An antibody Fv against a TusA family sulfurtransferase

The binder covers a patch of the target made of exposed beta strands, a neighboring helix and the N-terminus. The strands mix hydrophobic and charged side chains, while the helix presents mostly polar and basic ones. The target is a sulfurtransferase TusA family protein from the TACK group. Nothing here is measured: all structures and effects on binding are computed predictions.

Target sequence: MDIEKLDVRGKMCPLPVAFTKRKLDAMASGQLLEVTGEGELEFDNVQRWVKNQGHEVVEASRSGGEFKVLVKKR

Starting binder: VH: QVQLQQSGPELVRPGVSVKISCKGSGYDSLLIRMHWVKQSHAKSLEWIGVFRFYFGKINYNQKFKGRATMTVDKSSSTAYMELARLTSEDSAIYYCARQDLLTDEPKGMQYWGQGTSVTVSS VL: DIVLTQSPASLAVSLGQRATISCRASESLIYLDENQLNWFQQKPGQPPKLLISAASKLASGVPARFIGSGSGTDFSLNIHPVEEDDTAMYFCQQYSNFRYTFGGGTKLEIK

Predicted structure:
Amino acid sequence: MDIEKLDVRGKMCPLPVAFTKRKLDAMASGQLLEVTGEGELEFDNVQRWVKNQGHEVVEASRSGGEFKVLVKKR
Amino acid sequence: QVQLQQSGPELVRPGVSVKISCKGSGYDSLLIRMHWVKQSHAKSLEWIGVFRFYFGKINYNQKFKGRATMTVDKSSSTAYMELARLTSEDSAIYYCARQDLLTDEPKGMQYWGQGTSVTVSS
Amino acid sequence: DIVLTQSPASLAVSLGQRATISCRASESLIYLDENQLNWFQQKPGQPPKLLISAASKLASGVPARFIGSGSGTDFSLNIHPVEEDDTAMYFCQQYSNFRYTFGGGTKLEIK
């Protein structure tokens, strides 16, 4: 299964969401994107934005101040 | 056509361990979660834990942490739950339950095994 | 742990009438504007069957006469009209933060 990757660690609000949008805009419907980032606020922000755009949060996890969010493009 | 086949009934003495298997299909897929659930005589349901395939992470109910061990053998499509230091209060039916993450259907524990009866008697 | 309290513990409902089952959570189940609550049906000798997720989203193959509603801490499952095949135990379940708990169950009988 081909999963696109995006690393937004070290980027401050609003860049994690903005980069996630840019990456998803370049993807086809049904493709998967794994977003790696930092911080609890950005973890919630990325997930909220993804859901508000009609994409799907398939899996999500936090560990050691970092997060991963797996997104299925609408 | 997801079917989960659990191992057969166990009758054991207090203090031993039991290891229950749950054979299915497609465990090489990373987009599933496998849960284990206990059902006591009072019909109450109690969640034991979840194995999250994509991240390879396990979350245990605090009540079972340190006694329950959940593993997966992807090559044989078999999940396992081992419960240690059994007492009579562990006598119950134990279910595996699969949650598929890539579906257009509402997500939850969509597929359940038939249950494994464990009886702990002296 | 989030405690789920179901009521009533049992009820008997006439064929064709409405059954209402309540589930109350010890804290809000809202995460990212979604209620983290499932409903399950369990017939004798069978494993549980998923009826509803996210408080109100009907699972595949489940009849529309099963209606989940509520938000935050107060939830209900309505069955209308009840049919003989609805005799079962019903459980709510919360799934916040990958820490799952079940309600105590409600037994429904058709009289």

Binder residues carry H: or L: for the heavy or light chain, and target residues have no prefix. Numbering is sequential along each chain, not by an antibody scheme.

At the start, the heavy chain covers the strands, with salt bridges to E59 and E56 and with aromatics and leucines against I3, L32, V58 and L70. The light chain's CDR-L1 meets the helix at D44, Q47, R48 and K51. Each mutant is built on the baseline, the best design so far, and compared with it.

Introduced into the binder, H:R33S + H:F55L gives a predicted affinity that is severely compromised. In the baseline, H:R33 forms a salt bridge with E59, and H:F55 lies across E59, A60, S61 and K68. Serine lacks the charge and leucine the flat ring, but the mutant has no reliable pose, and neither substitution can be singled out.

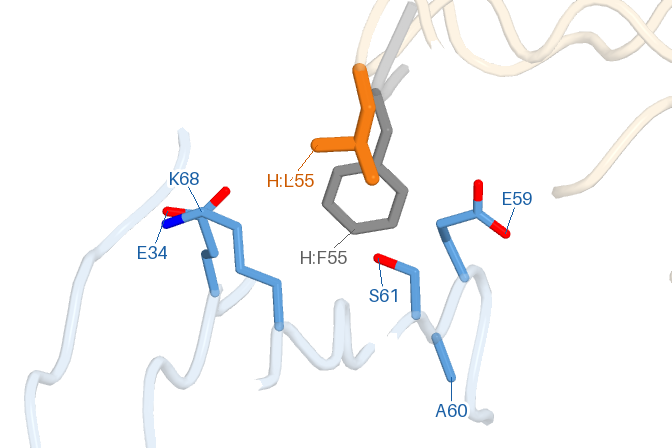
H:F55L beside E59, A60, S61 and K68, with the old side chain gray, the new one orange and target residues blue. Throughout, dashed lines are the polar contacts of just the one model drawn; some don't hold up in repeat predictions, and the text doesn't count them.

With H:K57E installed, the Fv is predicted to be a superior binder. Both lysine and glutamate hydrogen-bond to S61, so that contact does not explain the gain. A negative charge may be more comfortable near R62, though no salt bridge appears. The mutant becomes the baseline.

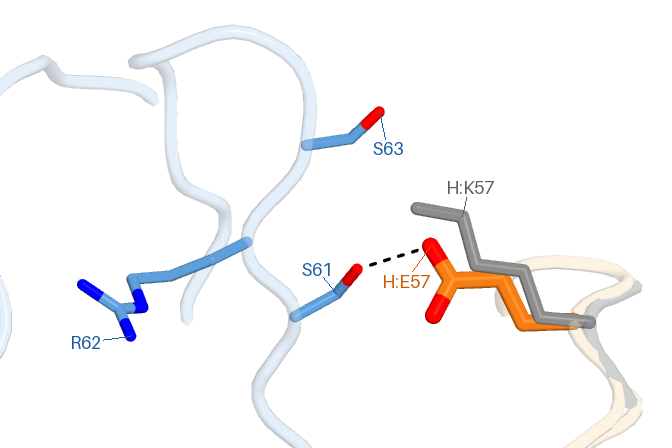
H:K57E with S61, R62 and S63.

The H:L30N + L:F98Y mutant is the stronger binder in the model. H:30 makes no lasting contact either way. L:F98 only grazes E59 and A60, whereas tyrosine adds a hydroxyl and hydrogen-bonds to the A60 backbone, a plausible source of the gain. Both substitutions carry forward.

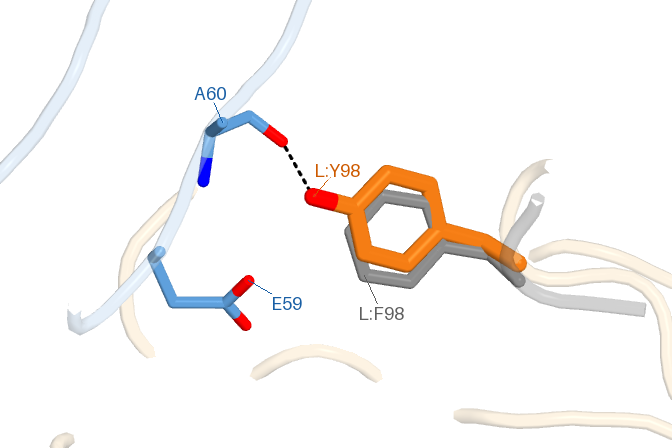
L:F98Y with E59 and A60.

With L:L32F + L:Y98L, the binder likely ranks alongside the baseline. Phenylalanine extends the packing of L:32 from Q47 and R48 to D44 and K51. However, L:L98 gives up the A60 hydrogen bond, L:Y31 loses its bonds to D44 and Q47, and L:E34 loses its salt bridge with K51. Broader packing may offset the polar losses. The baseline stays.

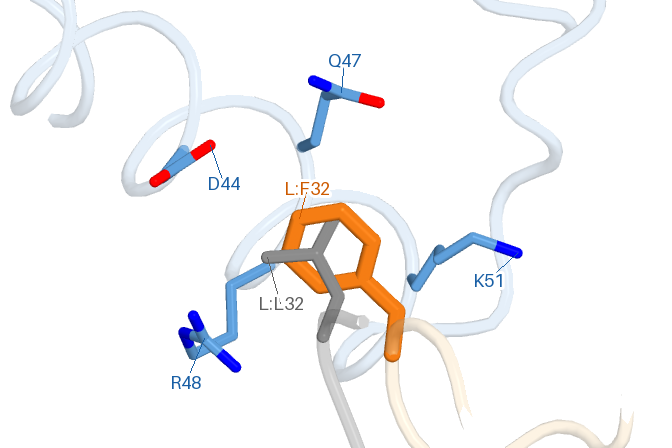
L:L32F with D44, Q47, R48 and K51.

The H:N30T + L:Y98E mutant is predicted to bind the target worse. Threonine gains just a brush with M1, while L:E98 loses the A60 bond and finds no stable partner. Since the previous mutant also lost that bond, the added negative charge near E59 may be part of the cost.

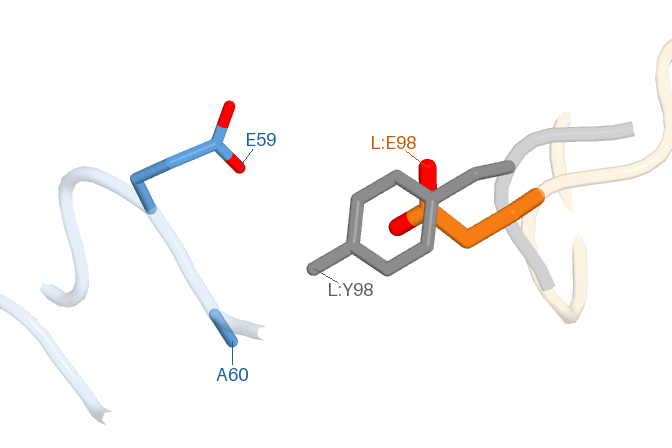
L:Y98E with E59 and A60.

The H:Y54N + H:L102Y + L:L32T mutant loses much of its computed affinity. In the baseline, H:Y54 rests on I3, E34 and L70 and hydrogen-bonds to E34, H:L102 lies against L32, V58 and K72, and L:L32 meets Q47 and R48. Two of these side chains shrink and one grows, and no dependable pose remains to show which matters.

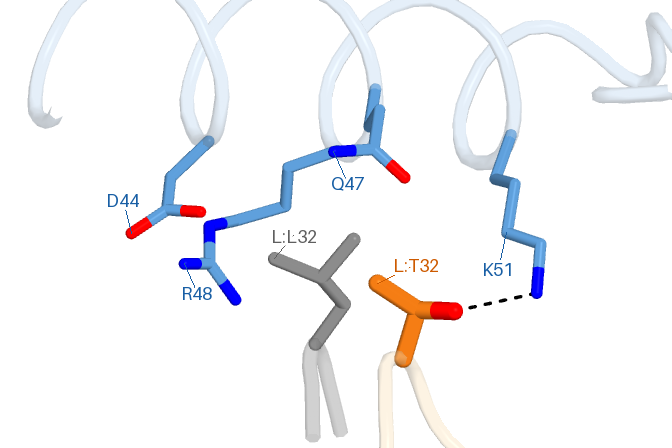
L:L32T with D44, Q47, R48 and K51.

Introducing H:Y54S + L:Y31F + L:L32Y sharply lowers the predicted affinity. Serine hydrogen-bonds to E59 but abandons I3, E34 and L70. Without its hydroxyl, L:F31 trades the bonds to D44 and Q47 for packing on K51, and L:Y32 shifts to R48 and K51. These contacts, plus L:Y98 packing on A60, apparently cannot replace those of the two original tyrosines.

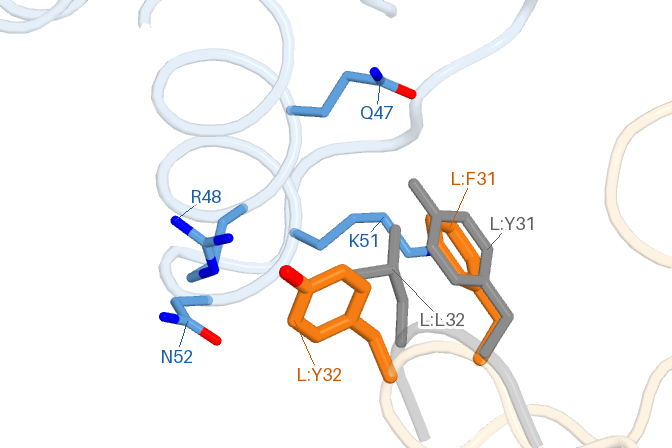
L:L32Y and L:Y31F with Q47, R48, K51 and N52, the old binder laid onto the new pose.

With H:Y54D + H:F55W + L:Y31N + L:D33R installed, the Fv is modelled as a far inferior binder. Its pose is uncertain. Aspartate could place a negative charge beside E34, tryptophan needs more room than H:F55, and asparagine may fall short of D44 and Q47. L:D33 has no regular contact to lose.

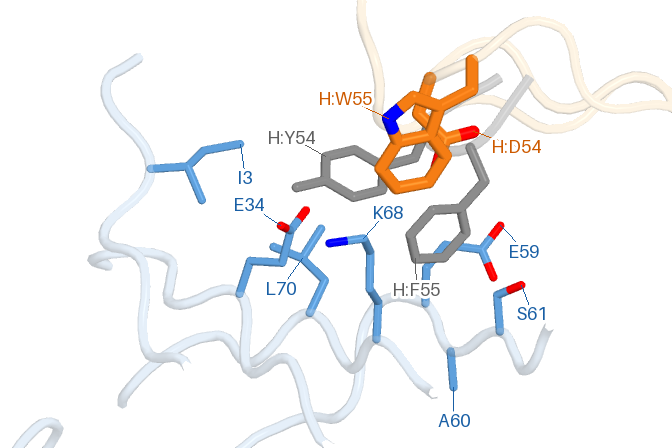
H:F55W and H:Y54D with I3, E34, E59, S61, K68 and L70, the mutant laid onto the baseline pose.

The H:L101E + L:L32E mutant is predicted to be much the weaker binder. H:E101 still sits on V58 and E59, but now brings like charges together, which is probably costly. L:E32 leaves Q47 and R48 for K51, H:L102 comes off V58, and L:Y31 loses both hydrogen bonds. New contacts from H:R33, H:R52 and H:F55 do not appear to compensate.

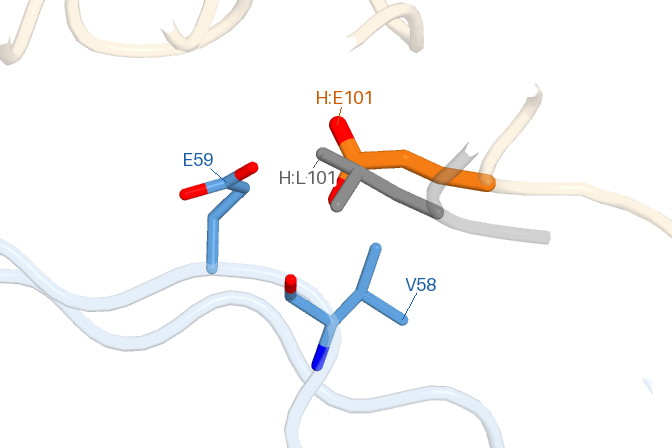
H:L101E with V58 and E59.

With H:L31R + H:L102D + H:K107N, the binder likely ranks far below the baseline. No pose is trustworthy. H:L31, lightly, and H:L102 both touch the hydrophobic L32 and V58, where charged groups would be expected to lose water without finding partners. Asparagine also cannot keep the H:K107 salt bridge with E56.

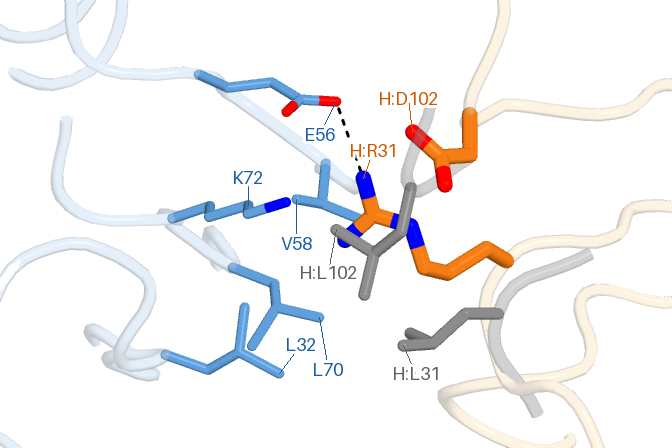
H:L31R and H:L102D with L32, E56, V58, L70 and K72.

The H:Y54Q + L:Y31W + L:Y98W mutant binds far worse in the prediction. It replaces three tyrosines that hydrogen-bond to E34, to D44 and Q47, and to A60. Glutamine has no ring to cover I3 and L70, and tryptophan is bulkier with a differently placed donor. Without a credible pose, these remain possible explanations only.

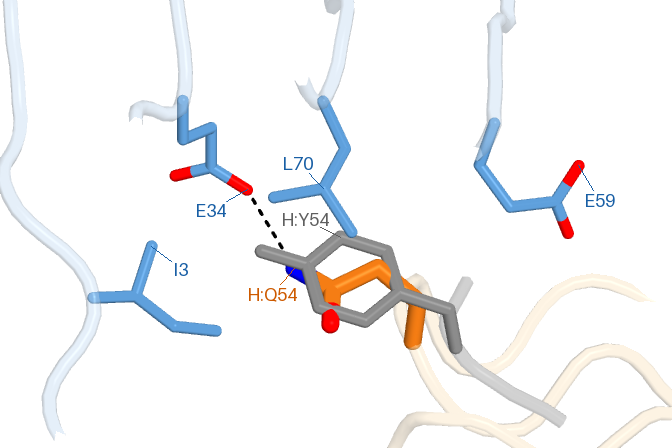
H:Y54Q with I3, E34, E59 and L70.

The H:Y54N + H:F55S + H:L101V mutant suffers a large loss of predicted affinity. The model cannot place it with confidence. Both CDR-H2 rings give way to small polar groups and the side chain over V58 and E59 is shortened, probably leaving too little to cover the strands.

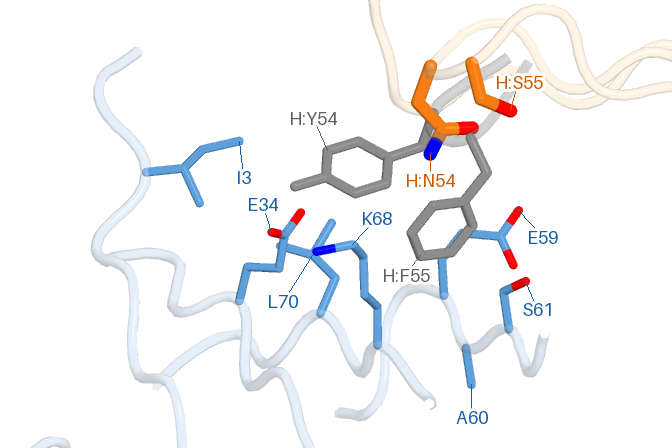
H:Y54N and H:F55S with I3, E34, E59, S61, K68 and L70, the mutant laid onto the baseline pose.

Introduced together, H:L31V + H:Q99E + L:E34D give an improved computed affinity. Valine still skims V58 and L70, H:99 stays out of contact, and aspartate keeps the K51 salt bridge. The gain may arise elsewhere: K72 now forms a salt bridge with H:D104 and a hydrogen bond with the H:L102 backbone, although L:Y31 lets go of D44. All three substitutions enter the baseline.

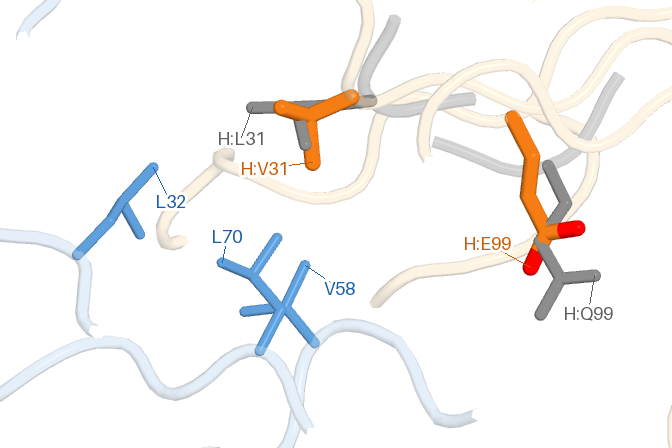
H:L31V and H:Q99E with L32, V58 and L70.

With H:R33L + H:F53L + L:L37F + L:Y95H installed, the Fv is expected to be a superior binder. Leucine gives up the H:R33 salt bridge and hardly reaches E59, so that bridge is dispensable here. The other three positions make no consistent target contact. H:V31 settles onto V58 and L70, and H:R52 onto E59, while the H:L102 bond to K72 and L:L32 packing on K51 disappear. The loops may seat better, but no one substitution can take credit. All four are kept.

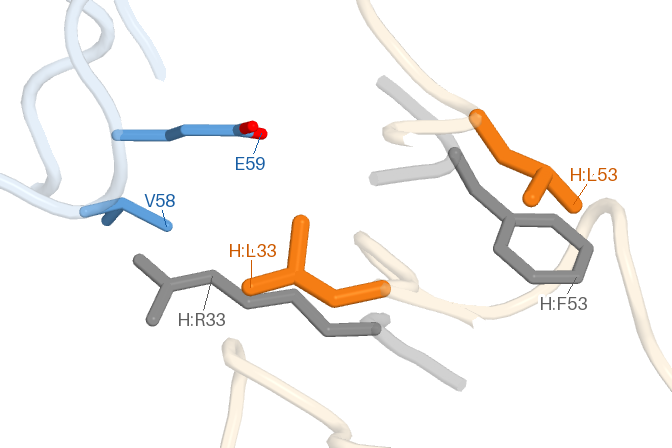
H:R33L and H:F53L with V58 and E59.

The H:S29L + H:V31W + H:L101V + L:D34R mutant is by far the weaker binder in the model. Its placement is unresolved. Tryptophan may crowd V58 and L70 where valine fits, H:V101 has less reach toward V58 and E59, and arginine would face K51 with a like charge in place of a salt bridge. H:S29 has only a glancing contact with M1 to lose.

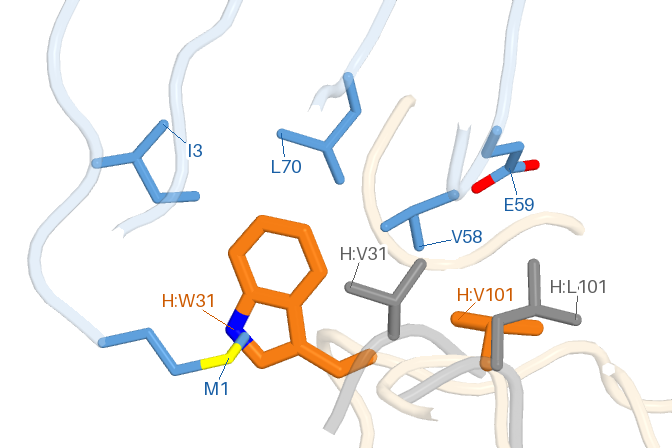
H:V31W and H:L101V with M1, I3, V58, E59 and L70, the mutant laid onto the baseline pose.

With H:R52Y, the binder likely ranks far below the baseline. Arginine packs on E59, forms a salt bridge with it and hydrogen-bonds to the A60 backbone, whereas tyrosine merely rests on E59 and S61. L:Y98 also loses E59 and A60, and H:D104 loses K72, despite new contacts with M1, F43 and D44. This single substitution suggests that the arginine anchors its neighbors too.

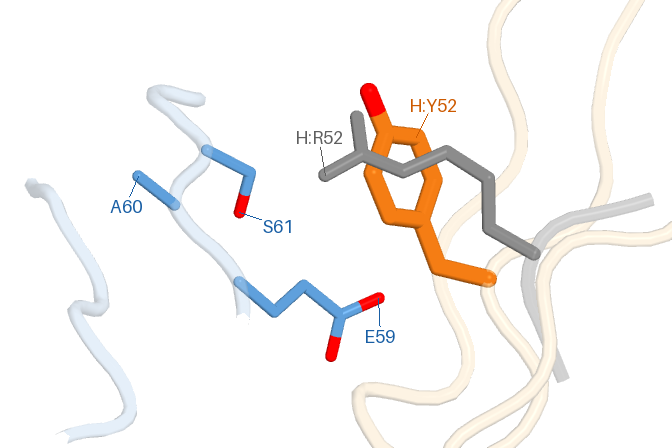
H:R52Y with E59, A60 and S61.

The H:L33H + H:Y54V + H:L101A + H:L102N mutant is predicted to bind much worse. Histidine gains packing and a hydrogen bond at E59, and H:F55 reaches E34. But valine, while keeping I3 and L70, loses the E34 bond, alanine leaves V58 and E59, and asparagine only brushes L32 and K72. Uncovering V58 probably contributes to the loss.

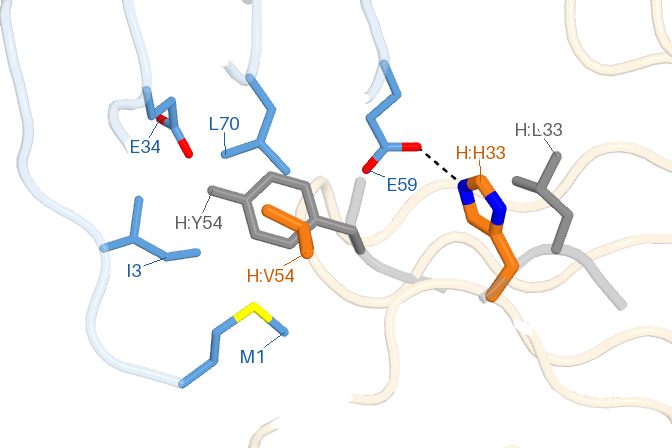
H:Y54V and H:L33H with M1, I3, E34, E59 and L70.

The H:N30R + H:R52G + L:D33K mutant loses a great deal of modelled affinity. H:30 still grazes M1, and L:33 loses only a faint contact with K51. Glycine forfeits both the E59 salt bridge and the A60 bond, L:Y98 again detaches from those residues, and H:F55 slides from A60 toward E34, V69 and L70. The resemblance to H:R52Y points to the missing arginine.

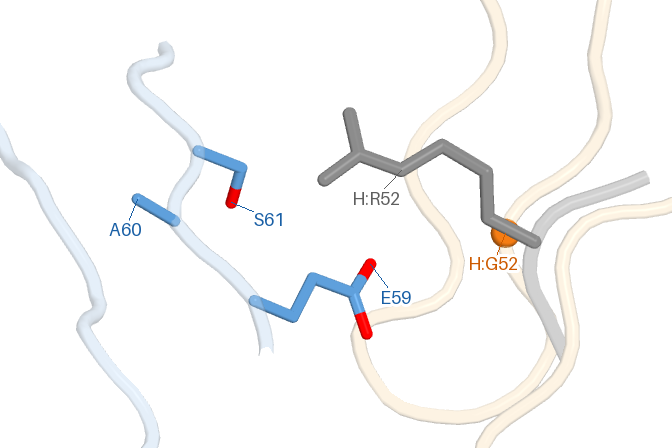
H:R52G with E59, A60 and S61.

The best design overall carries H:L30N + H:L31V + H:R33L + H:F53L + H:K57E + H:Q99E + L:E34D + L:L37F + L:Y95H + L:F98Y. It is predicted to bind far better than the starting Fv, with a confidently modelled interface.

Final binder: VH: QVQLQQSGPELVRPGVSVKISCKGSGYDSNVILMHWVKQSHAKSLEWIGVFRLYFGEINYNQKFKGRATMTVDKSSSTAYMELARLTSEDSAIYYCAREDLLTDEPKGMQYWGQGTSVTVSS VL: DIVLTQSPASLAVSLGQRATISCRASESLIYLDDNQFNWFQQKPGQPPKLLISAASKLASGVPARFIGSGSGTDFSLNIHPVEEDDTAMYFCQQHSNYRYTFGGGTKLEIK

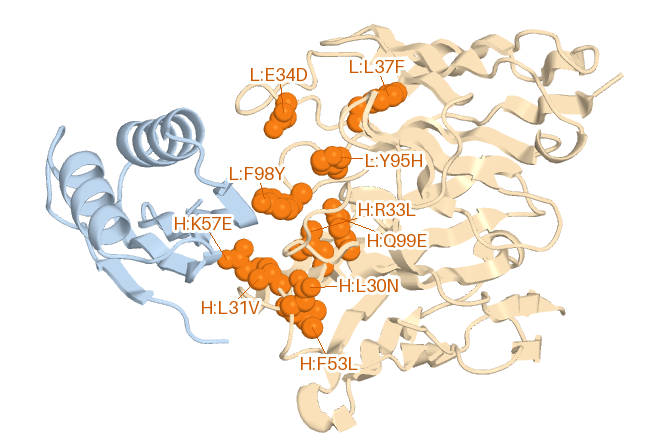
The final complex, with the target pale blue, the binder pale orange and side chains that differ from the start as orange spheres.

For this target, the predictions favor an arginine at H:52 to engage E59 and the A60 backbone, with L:Y98 offering a second, less critical bond to A60. They also favor glutamate over lysine at H:57, beside S61. These two heavy-chain preferences are the only ones isolated by single substitutions.

Over the strands, the favored side chains are tyrosine at H:54 for I3, L70 and E34, phenylalanine at H:55, and modest aliphatics around V58, namely H:V31, H:L101 and H:L102. Around the edge, charges are complementary: H:D104 with K72, H:K107 with E56, and an acid at L:34 with K51. On the helix, L:Y31 bonds to Q47, and L:32 suits leucine or possibly phenylalanine.

The predictions argue against removing H:R52 and, less directly, against replacing the CDR-H2 rings, shrinking or charging the CDR-H3 leucines, or setting an acid against E59 or a base against K51.